# Reshaping an antibody interface against an ester cyclase

This site on an ester cyclase from Actinomycetes poses a problem of mixed chemistry. Acidic and basic side chains lie among small nonpolar patches and exposed backbone, and a binder must compensate for the water it strips from polar groups.

Target: MSTQELRDFYLRYVELANKREFARMADFAHEEVVMNGTPVKMADMVAEFYKHVEAVPDLHWEIQDLVVEGDTIAARLVDTGTPVKEWNGLAPTGKSVSFTETAFYRVRDGKFKYMSYLMDTDSVRRQLAG

Starting antibody Fv: VH: QVQLQESGPGLVKPSETLSLTCTVSGFSVSSGLNHWVRQAPGKGLEWLGVISSSGVTFYNTPFTSRLTISVDTSKNQFSLKLSSVTAADTAVYYCARIGPPRSSHWGQGTLVTVSS VL: EIVLTQSPDFQSVTPKEKVTITCRASQSVGSNLHWYQQKPDQSPKLLIKHASTLASGIPSRFSGSGSGTDFTLTINSLEAEDAATYYCQQHNSLPYTFGQGTKLEIK

Backbone model:
Amino acid sequence: MSTQELRDFYLRYVELANKREFARMADFAHEEVVMNGTPVKMADMVAEFYKHVEAVPDLHWEIQDLVVEGDTIAARLVDTGTPVKEWNGLAPTGKSVSFTETAFYRVRDGKFKYMSYLMDTDSVRRQLAG
Amino acid sequence: QVQLQESGPGLVKPSETLSLTCTVSGFSVSSGLNHWVRQAPGKGLEWLGVISSSGVTFYNTPFTSRLTISVDTSKNQFSLKLSSVTAADTAVYYCARIGPPRSSHWGQGTLVTVSS
Amino acid sequence: EIVLTQSPDFQSVTPKEKVTITCRASQSVGSNLHWYQQKPDQSPKLLIKHASTLASGIPSRFSGSGSGTDFTLTINSLEAEDAATYYCQQHNSLPYTFGQGTKLEIK
Repeated sequence: MSTQELRDFYLRYVELANKREFARMADFAHEEVVMNGTPVKMADMVAEFYKHVEAVPDLHWEIQDLVVEGDTIAARLVDTGTPVKEWNGLAPTGKSVSFTETAFYRVRDGKFKYMSYLMDTDSVRRQLAG
Repeated sequence: QVQLQESGPGLVKPSETLSLTCTVSGFSVSSGLNHWVRQAPGKGLEWLGVISSSGVTFYNTPFTSRLTISVDTSKNQFSLKLSSVTAADTAVYYCARIGPPRSSHWGQGTLVTVSS
Repeated sequence: EIVLTQSPDFQSVTPKEKVTITCRASQSVGSNLHWYQQKPDQSPKLLIKHASTLASGIPSRFSGSGSGTDFTLTINSLEAEDAATYYCQQHNSLPYTFGQGTKLEIK
């Protein structure tokens, strides 16, 4: 895929997450991906998305920076939402949170094969505590 | 393409229950929090409450004893019931998606008059 | 509950003038504040999201600034169609709250 095709692919992936169209994840990911160094099935990846949006129903991913080189996509996002259930071990308080997520992806045969991400959950904990 | 549409009776008798339904299209009720807001004639906006697609609610304090918000994910709808209404509950009622940093979406609003 | 207090309540304005509307929160809302425009018999229309970001399709004469407790909506060159009621709304914490509104009328 060209650089522009990979950029468009990533934008569509973030749109899928924001629209909760997780049943269409097969358009973006192989049946097995390596996530943070560990093989996981796409079905388990989808289950984690459902868990996040159930706890934080208004969770929104917004791209801040997007870099594509070769088959690698690197993104910095700001994620926002209002937890209504326990999320990452933290009880809801009615407060909205905003936090950074950074991620690297490698695409093989037009779909994600490798994914590595980090969410700033310490910032979330501080915002909910105080 | 995203639309919210309020429906329900426009006239309710005092002491009865006001009941409205919001039909959502273009988005799933699961993709955010689902809000109700009202505006009495000539007055400001008043937030009533919110529901998640899993049924978790938060009601504004004055309404906690009279307000019930419910959701039907299979129909992509959420609903409002306000019991024991008086003339003070006469207002335009809006369903809305309002919150952290996305486009806000409002229904067109429906006037509900509480009158004998 | 976070109380939002707008100023002024009313303002009669001349076209092409600069208009400033303020919103003060009773406690910090960070940047979690929207500005809406509402014309008679219409739903509120988002003008400014997240304190300072212009909403899609909104003319550049509108701008928002502030964070924490003090926020400003500015109309840099008023046009006749800007006659409306303006509301601030916080989305920092439930329950969400609105300011009491500011009505702008054309002289």

The structures and binding effects described here are a prediction model's presumably sensible guesses, and none has been measured. H: and L: mark the antibody's heavy and light chains, while target residues have no prefix. Numbering is sequential along each chain.

## H:S31->I + H:L33->Y + L:S93->N

Initially, H:S31 rests against R20, H:L33 covers P57, D58 and V84, and L:S93 meets K95. The mutant is predicted to bind much more weakly, with no reliable pose. Tyrosine may be too large for the leucine's place, though any of the mutations could be responsible.

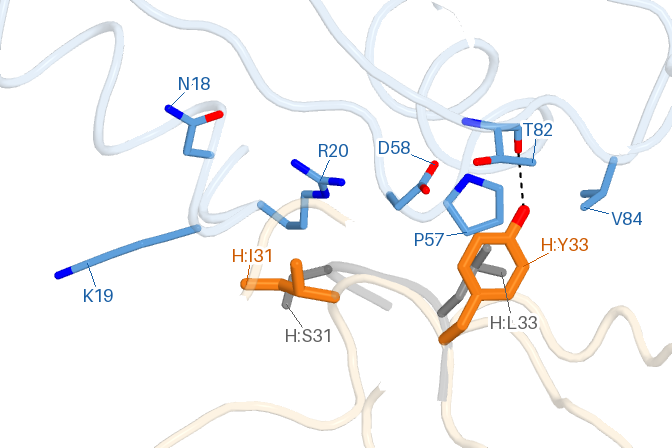
H:L33->Y and H:S31->I near R20, P57, D58 and V84, with old side chains gray, new ones orange and target residues blue. Throughout, dashed lines are the polar contacts of just the one model drawn; the text follows the consensus of the predictions, so the two can differ.

## H:F27->R + H:S30->Y + H:P101->D + H:R102->Q

H:F27 has no stable contact, H:S30 grazes R20 and P57, H:P101 lies against T80, and H:R102 brushes N18 and H60. These mutations are predicted to be severely damaging. No dependable pose emerges, but a more negative CDR-H3 plausibly suits the nearby D58 and E62 poorly.

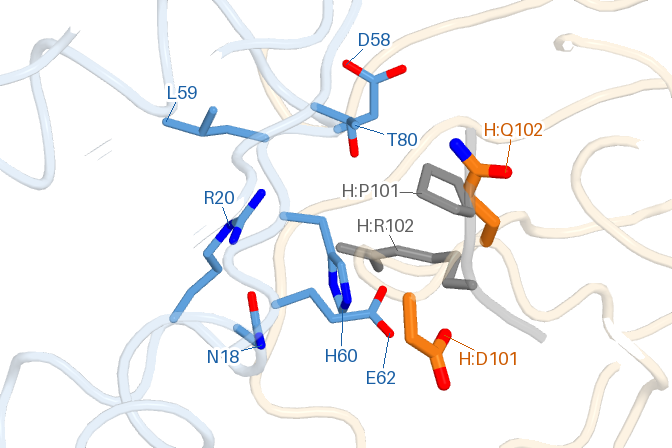
H:R102->Q and H:P101->D, laid onto the earlier pose near N18, H60, E62 and T80.

## H:S52->W + H:S54->P + H:V56->S + H:P101->S

In CDR-H2, H:S52 contacts P57, H:S54 skims E54 and K85, and H:V56 covers V84 and K85. H:P101 meets T80. Replacing them is predicted to weaken binding greatly.

The tryptophan reaches P57 and V84, H:S101 meets H60, and H:P100 settles against T80, G81 and S96. However, H:P54 and H:S56 make no lasting contact, and the valine's lost nonpolar packing may outweigh the gains.

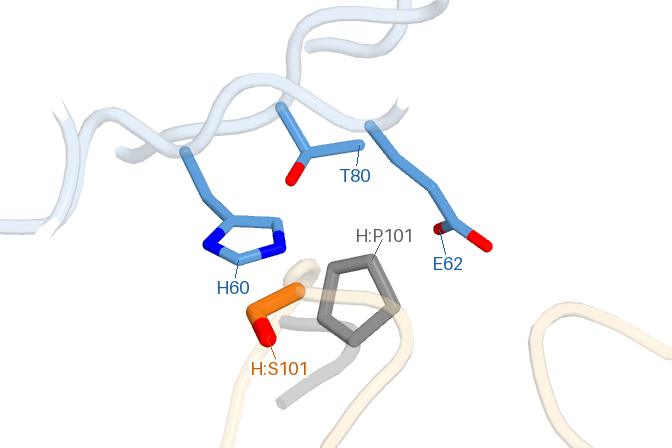
H:P101->S beside H60, E62 and T80.

## H:P101->H + L:H91->Q + L:L94->N + L:Y96->N

H:P101 sits against T80. In CDR-L3, the backbone of L:H91 hydrogen-bonds to S96, L:L94 lies against G94 and bonds to its backbone, and L:Y96 lightly touches T82 and S96. Much weaker binding is predicted, and the pose is uncertain. Small polar amides may deprive this loop of supporting bulk.

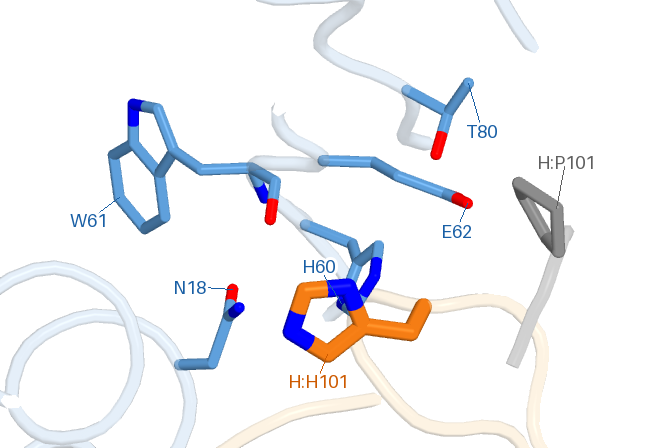
H:P101->H, laid onto the earlier pose near H60, E62 and T80.

## H:S52->T + L:G30->S + L:S93->E

H:S52 touches P57 and L:S93 touches K95, while L:G30 has no regular partner. This mutant is predicted to bind far more weakly than the starting design. Glutamate beside K95 looks attractive on paper, but there is no trustworthy pose to explain the result.

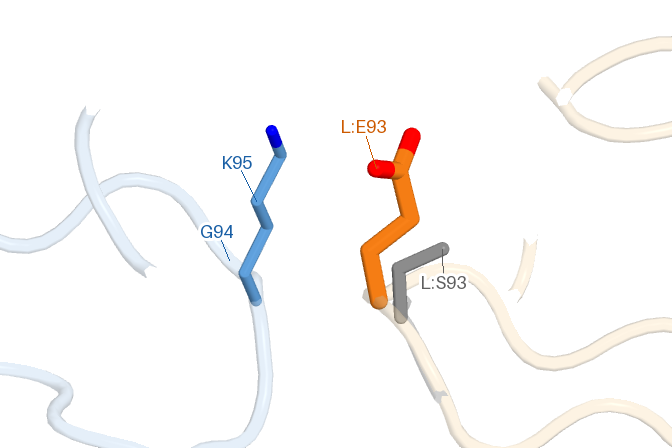
L:S93->E beside G94 and K95.

## L:S93->K + L:L94->F

L:S93 lies along K95, and L:L94 holds G94 through packing and a backbone hydrogen bond. The pair of mutations is predicted to strengthen binding, and this becomes the best design so far.

L:F94 keeps the G94 interactions and extends to T82, while L:K93 still contacts K95. The ring's added packing probably helps, although neither mutation is tested alone. Lysines can touch along their hydrocarbon stems while holding their charges apart.

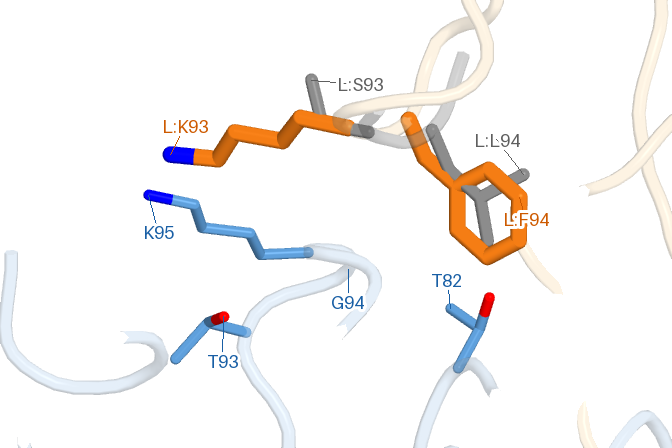
L:L94->F and L:S93->K near T82, G94 and K95.

## L:K93->I + L:Y96->D

L:K93 now rests on K95, and L:Y96 grazes T82 and S96. The change is predicted to be damaging and is not kept.

Isoleucine preserves the K95 contact, but L:D96 finds no steady partner. Elsewhere, H:S31 gains packing against R20 and H:L33 loses V84. The tyrosine may help position the loops despite its faint target contact.

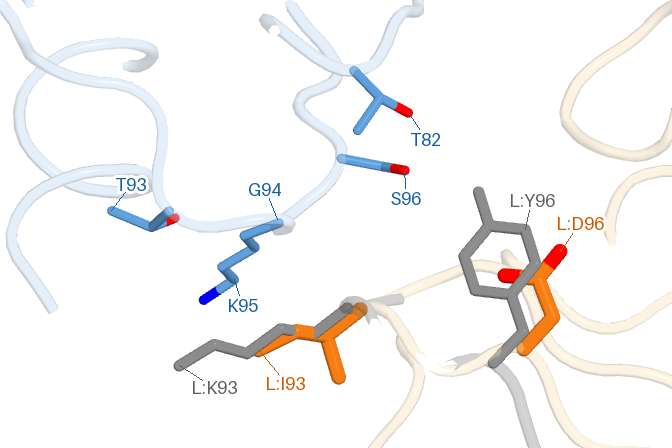
L:K93->I and L:Y96->D near T82, K95 and S96.

## H:L33->F + H:S52->T + H:R102->K + L:F94->Y

H:L33 covers P57, D58 and V84, H:S52 skims P57 and V84, H:R102 leans on H60, and L:F94 engages T82 and G94. The mutant is predicted to bind much more weakly, without a convincing pose. Each swap looks conservative, but added bulk at closely fitted positions may be hard to accommodate.

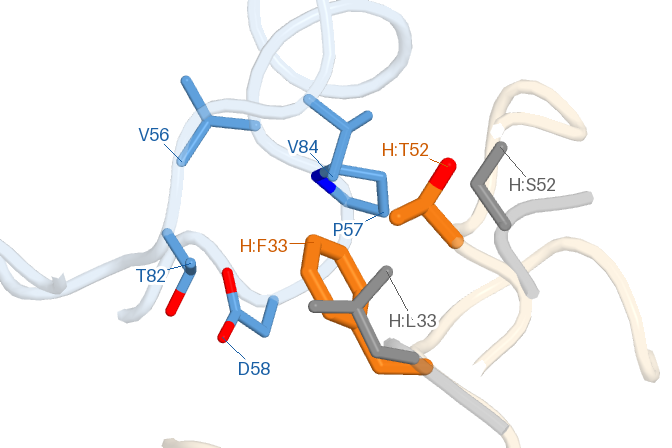
H:L33->F and H:S52->T, laid onto the earlier pose near P57, D58 and V84.

## L:N92->D + L:F94->T

L:N92 and L:F94 form backbone hydrogen bonds with S96 and G94 respectively, and L:F94 also lies against T82. The mutations are predicted to weaken binding sharply, leaving the pose unresolved. Both new residues could still make backbone bonds, so the cause may be the lost ring or the added charge.

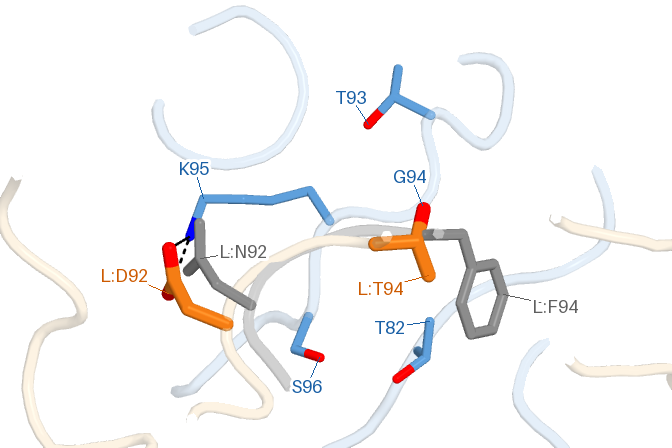
L:N92->D and L:F94->T near T82, G94 and S96.

## H:S54->D + H:V56->W + H:P100->A + L:K93->T

H:S54 hydrogen-bonds to K85, H:V56 covers V84 and K85, and L:K93 meets K95. H:P100 brushes D58, T80, G81, T82 and S96. The combination is predicted to be tolerated, with binding about unchanged, and is not carried forward.

The antibody shifts: H:W56 lies against A47 and K51, H:A100 meets A23, and H:D54 sits by the like-charged D44. L:T93 disengages, H:L33 leaves D58, and the hydrogen bonds from H:G32 to P57 and L:H91 to S96 disappear. New packing apparently offsets these losses, so a similar outcome can conceal a different interface.

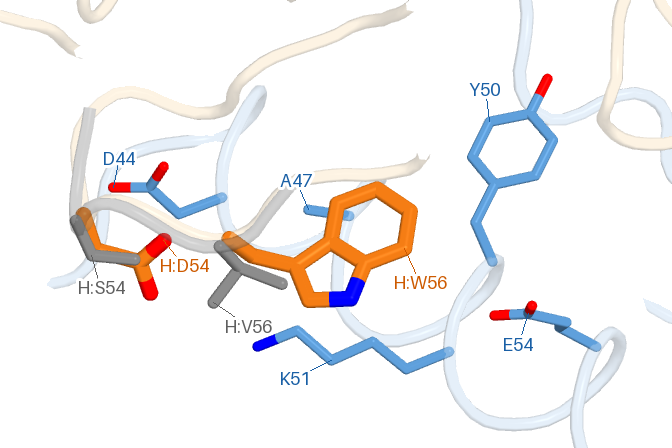
H:V56->W and H:S54->D near D44, A47 and K51, with the old binder laid onto the new pose.

## H:S31->R + H:G32->D + H:S52->D + H:R102->K

H:S31 grazes R20 and P57, H:G32 bonds to the backbone of P57, H:S52 skims P57 and V84, and H:R102 contacts H60. This mutant is predicted to bind more weakly than the best design so far.

New hydrogen bonds join H:R31 to the K19 backbone, H:K102 to the D58 backbone, and L:N92 to K95, while H:D52 meets V84. Yet H:D32 loses the P57 bond and approaches D58, where repulsion may outweigh those gains.

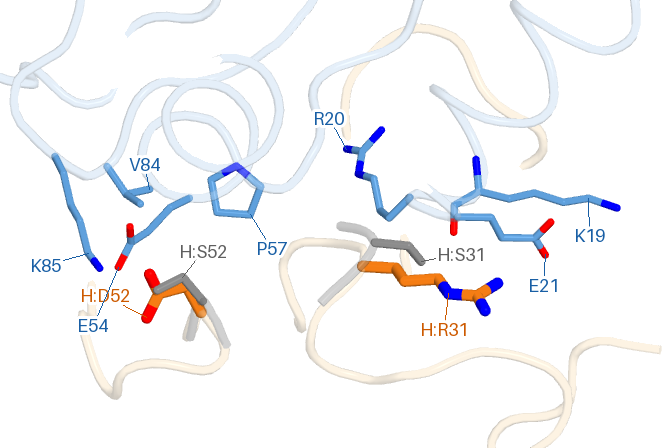
H:S31->R and H:S52->D near K19, R20, P57 and V84.

## H:S54->R + H:P100->D + L:K93->N + L:Y96->L

H:S54 bonds to K85 and L:K93 rests on K95. H:P100 and L:Y96 lightly touch the surface around T82 and S96. Predicted binding is far weaker, and no pose is reliable. Arginine near K85 and aspartate near D58 could each introduce repulsion.

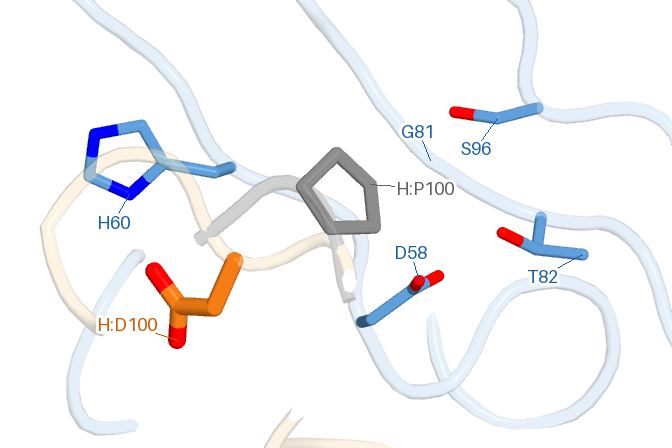
H:P100->D near D58, T82 and S96.

## H:S30->F + H:G99->E + H:P101->R + L:H91->S

H:S30 just reaches P57, H:G99 and H:P101 currently lack stable contacts, and the L:H91 backbone bonds to S96. The set is predicted to be advantageous and joins L:K93 and L:F94 in the best design so far.

H:R101 stretches across T80, S96, V97 and S98 and hydrogen-bonds to Q127, while H:F30 grazes R20 and P57. H:S31, H:L33 and H:P100 gain packing against R20, T82 and S96 respectively.

There are apparent costs. H:E99 presses against the like-charged D58, the light chain's hydrogen bonds to S96 vanish, L:K93 leaves K95, and L:F94 leaves T82. Arginine's reach may compensate, but its contribution is not isolated.

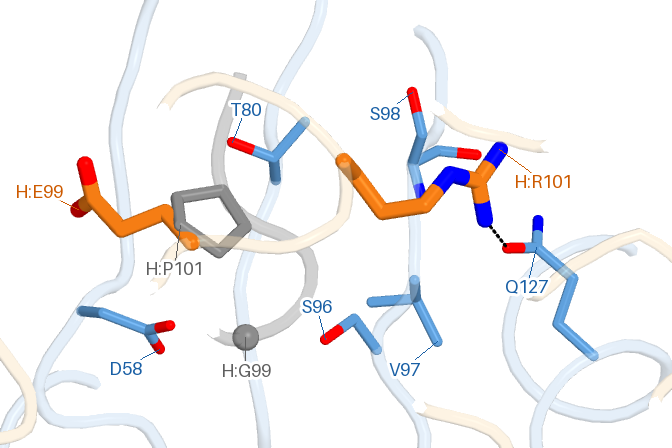
H:P101->R and H:G99->E near D58, T80, S96 and Q127, with the old binder laid onto the new pose.

## H:F27->H + H:V29->I + L:G30->N

H:F27 now lies against K19, while H:V29 and L:G30 have no persistent target contact. The mutant is predicted to bind more tightly, and its mutations are kept.

H:H27 only brushes K19, and the other new residues remain unengaged. The pose shifts, however, bringing H:F30 against Y50, H:S54 against E54 and H:R101 against H60. H:S31 loses R20, H:G32 its P57 bond, and H:L33 its T82 contact. The benefit is probably indirect, perhaps through altered loop shape.

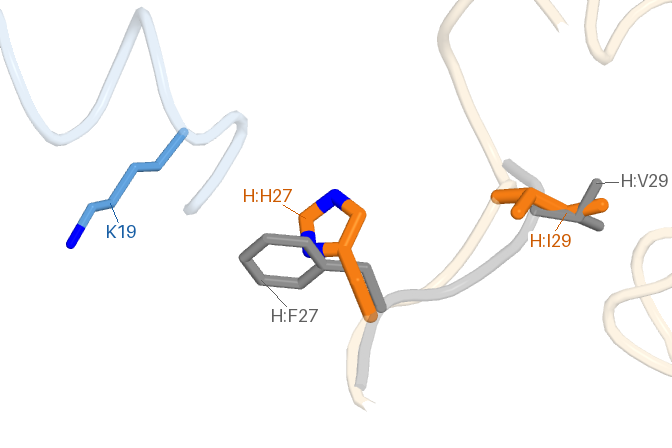
H:F27->H and H:V29->I with K19, the old binder laid onto the new pose.

## The resulting design

The best design overall combines H:F27->H + H:V29->I + H:S30->F + H:G99->E + H:P101->R + L:G30->N + L:H91->S + L:S93->K + L:L94->F. It is predicted to bind far more tightly than the start, and its interface is modelled with confidence.

Final sequence: VH: QVQLQESGPGLVKPSETLSLTCTVSGHSIFSGLNHWVRQAPGKGLEWLGVISSSGVTFYNTPFTSRLTISVDTSKNQFSLKLSSVTAADTAVYYCARIEPRRSSHWGQGTLVTVSS VL: EIVLTQSPDFQSVTPKEKVTITCRASQSVNSNLHWYQQKPDQSPKLLIKHASTLASGIPSRFSGSGSGTDFTLTINSLEAEDAATYYCQQSNKFPYTFGQGTKLEIK

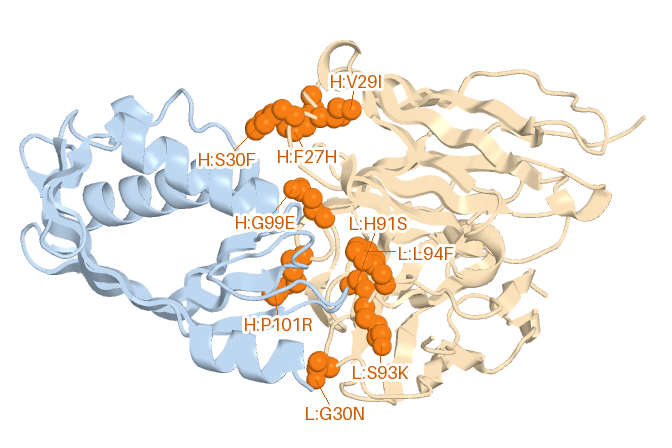
The whole complex, with the target pale blue, the binder pale orange and side chains that differ from the start as orange spheres.

## What this target wants from a binder

The predictions favor nonpolar side chains fitted to the site's small patches: H:F30 on R20 and Y50, H:L33 on P57 and D58, and H:V56 and H:F58 around V84. The small, polar H:S54 sits against E54.

In CDR-H3, they favor long, positive side chains. Both arginines lie against H60, with H:R101 forming a salt bridge to E62 and H:R102 to E15. In CDR-L3, the favored arrangement pairs the backbones of L:N92 with S96 and L:F94 with G94, supported by the phenylalanine on T82 and L:K93 along K95.

Mutants with aromatics at H:33, larger residues at H:52, polar groups at L:94, aspartate at H:32, or replacements for H:R102 or L:Y96 are all predicted to bind more weakly. These mutations always come with others, so they are best treated as things to avoid provisionally. Charge alone is an incomplete guide, since the favored design includes a lysine beside K95, and each side chain should be judged by its fit in the whole modelled interface.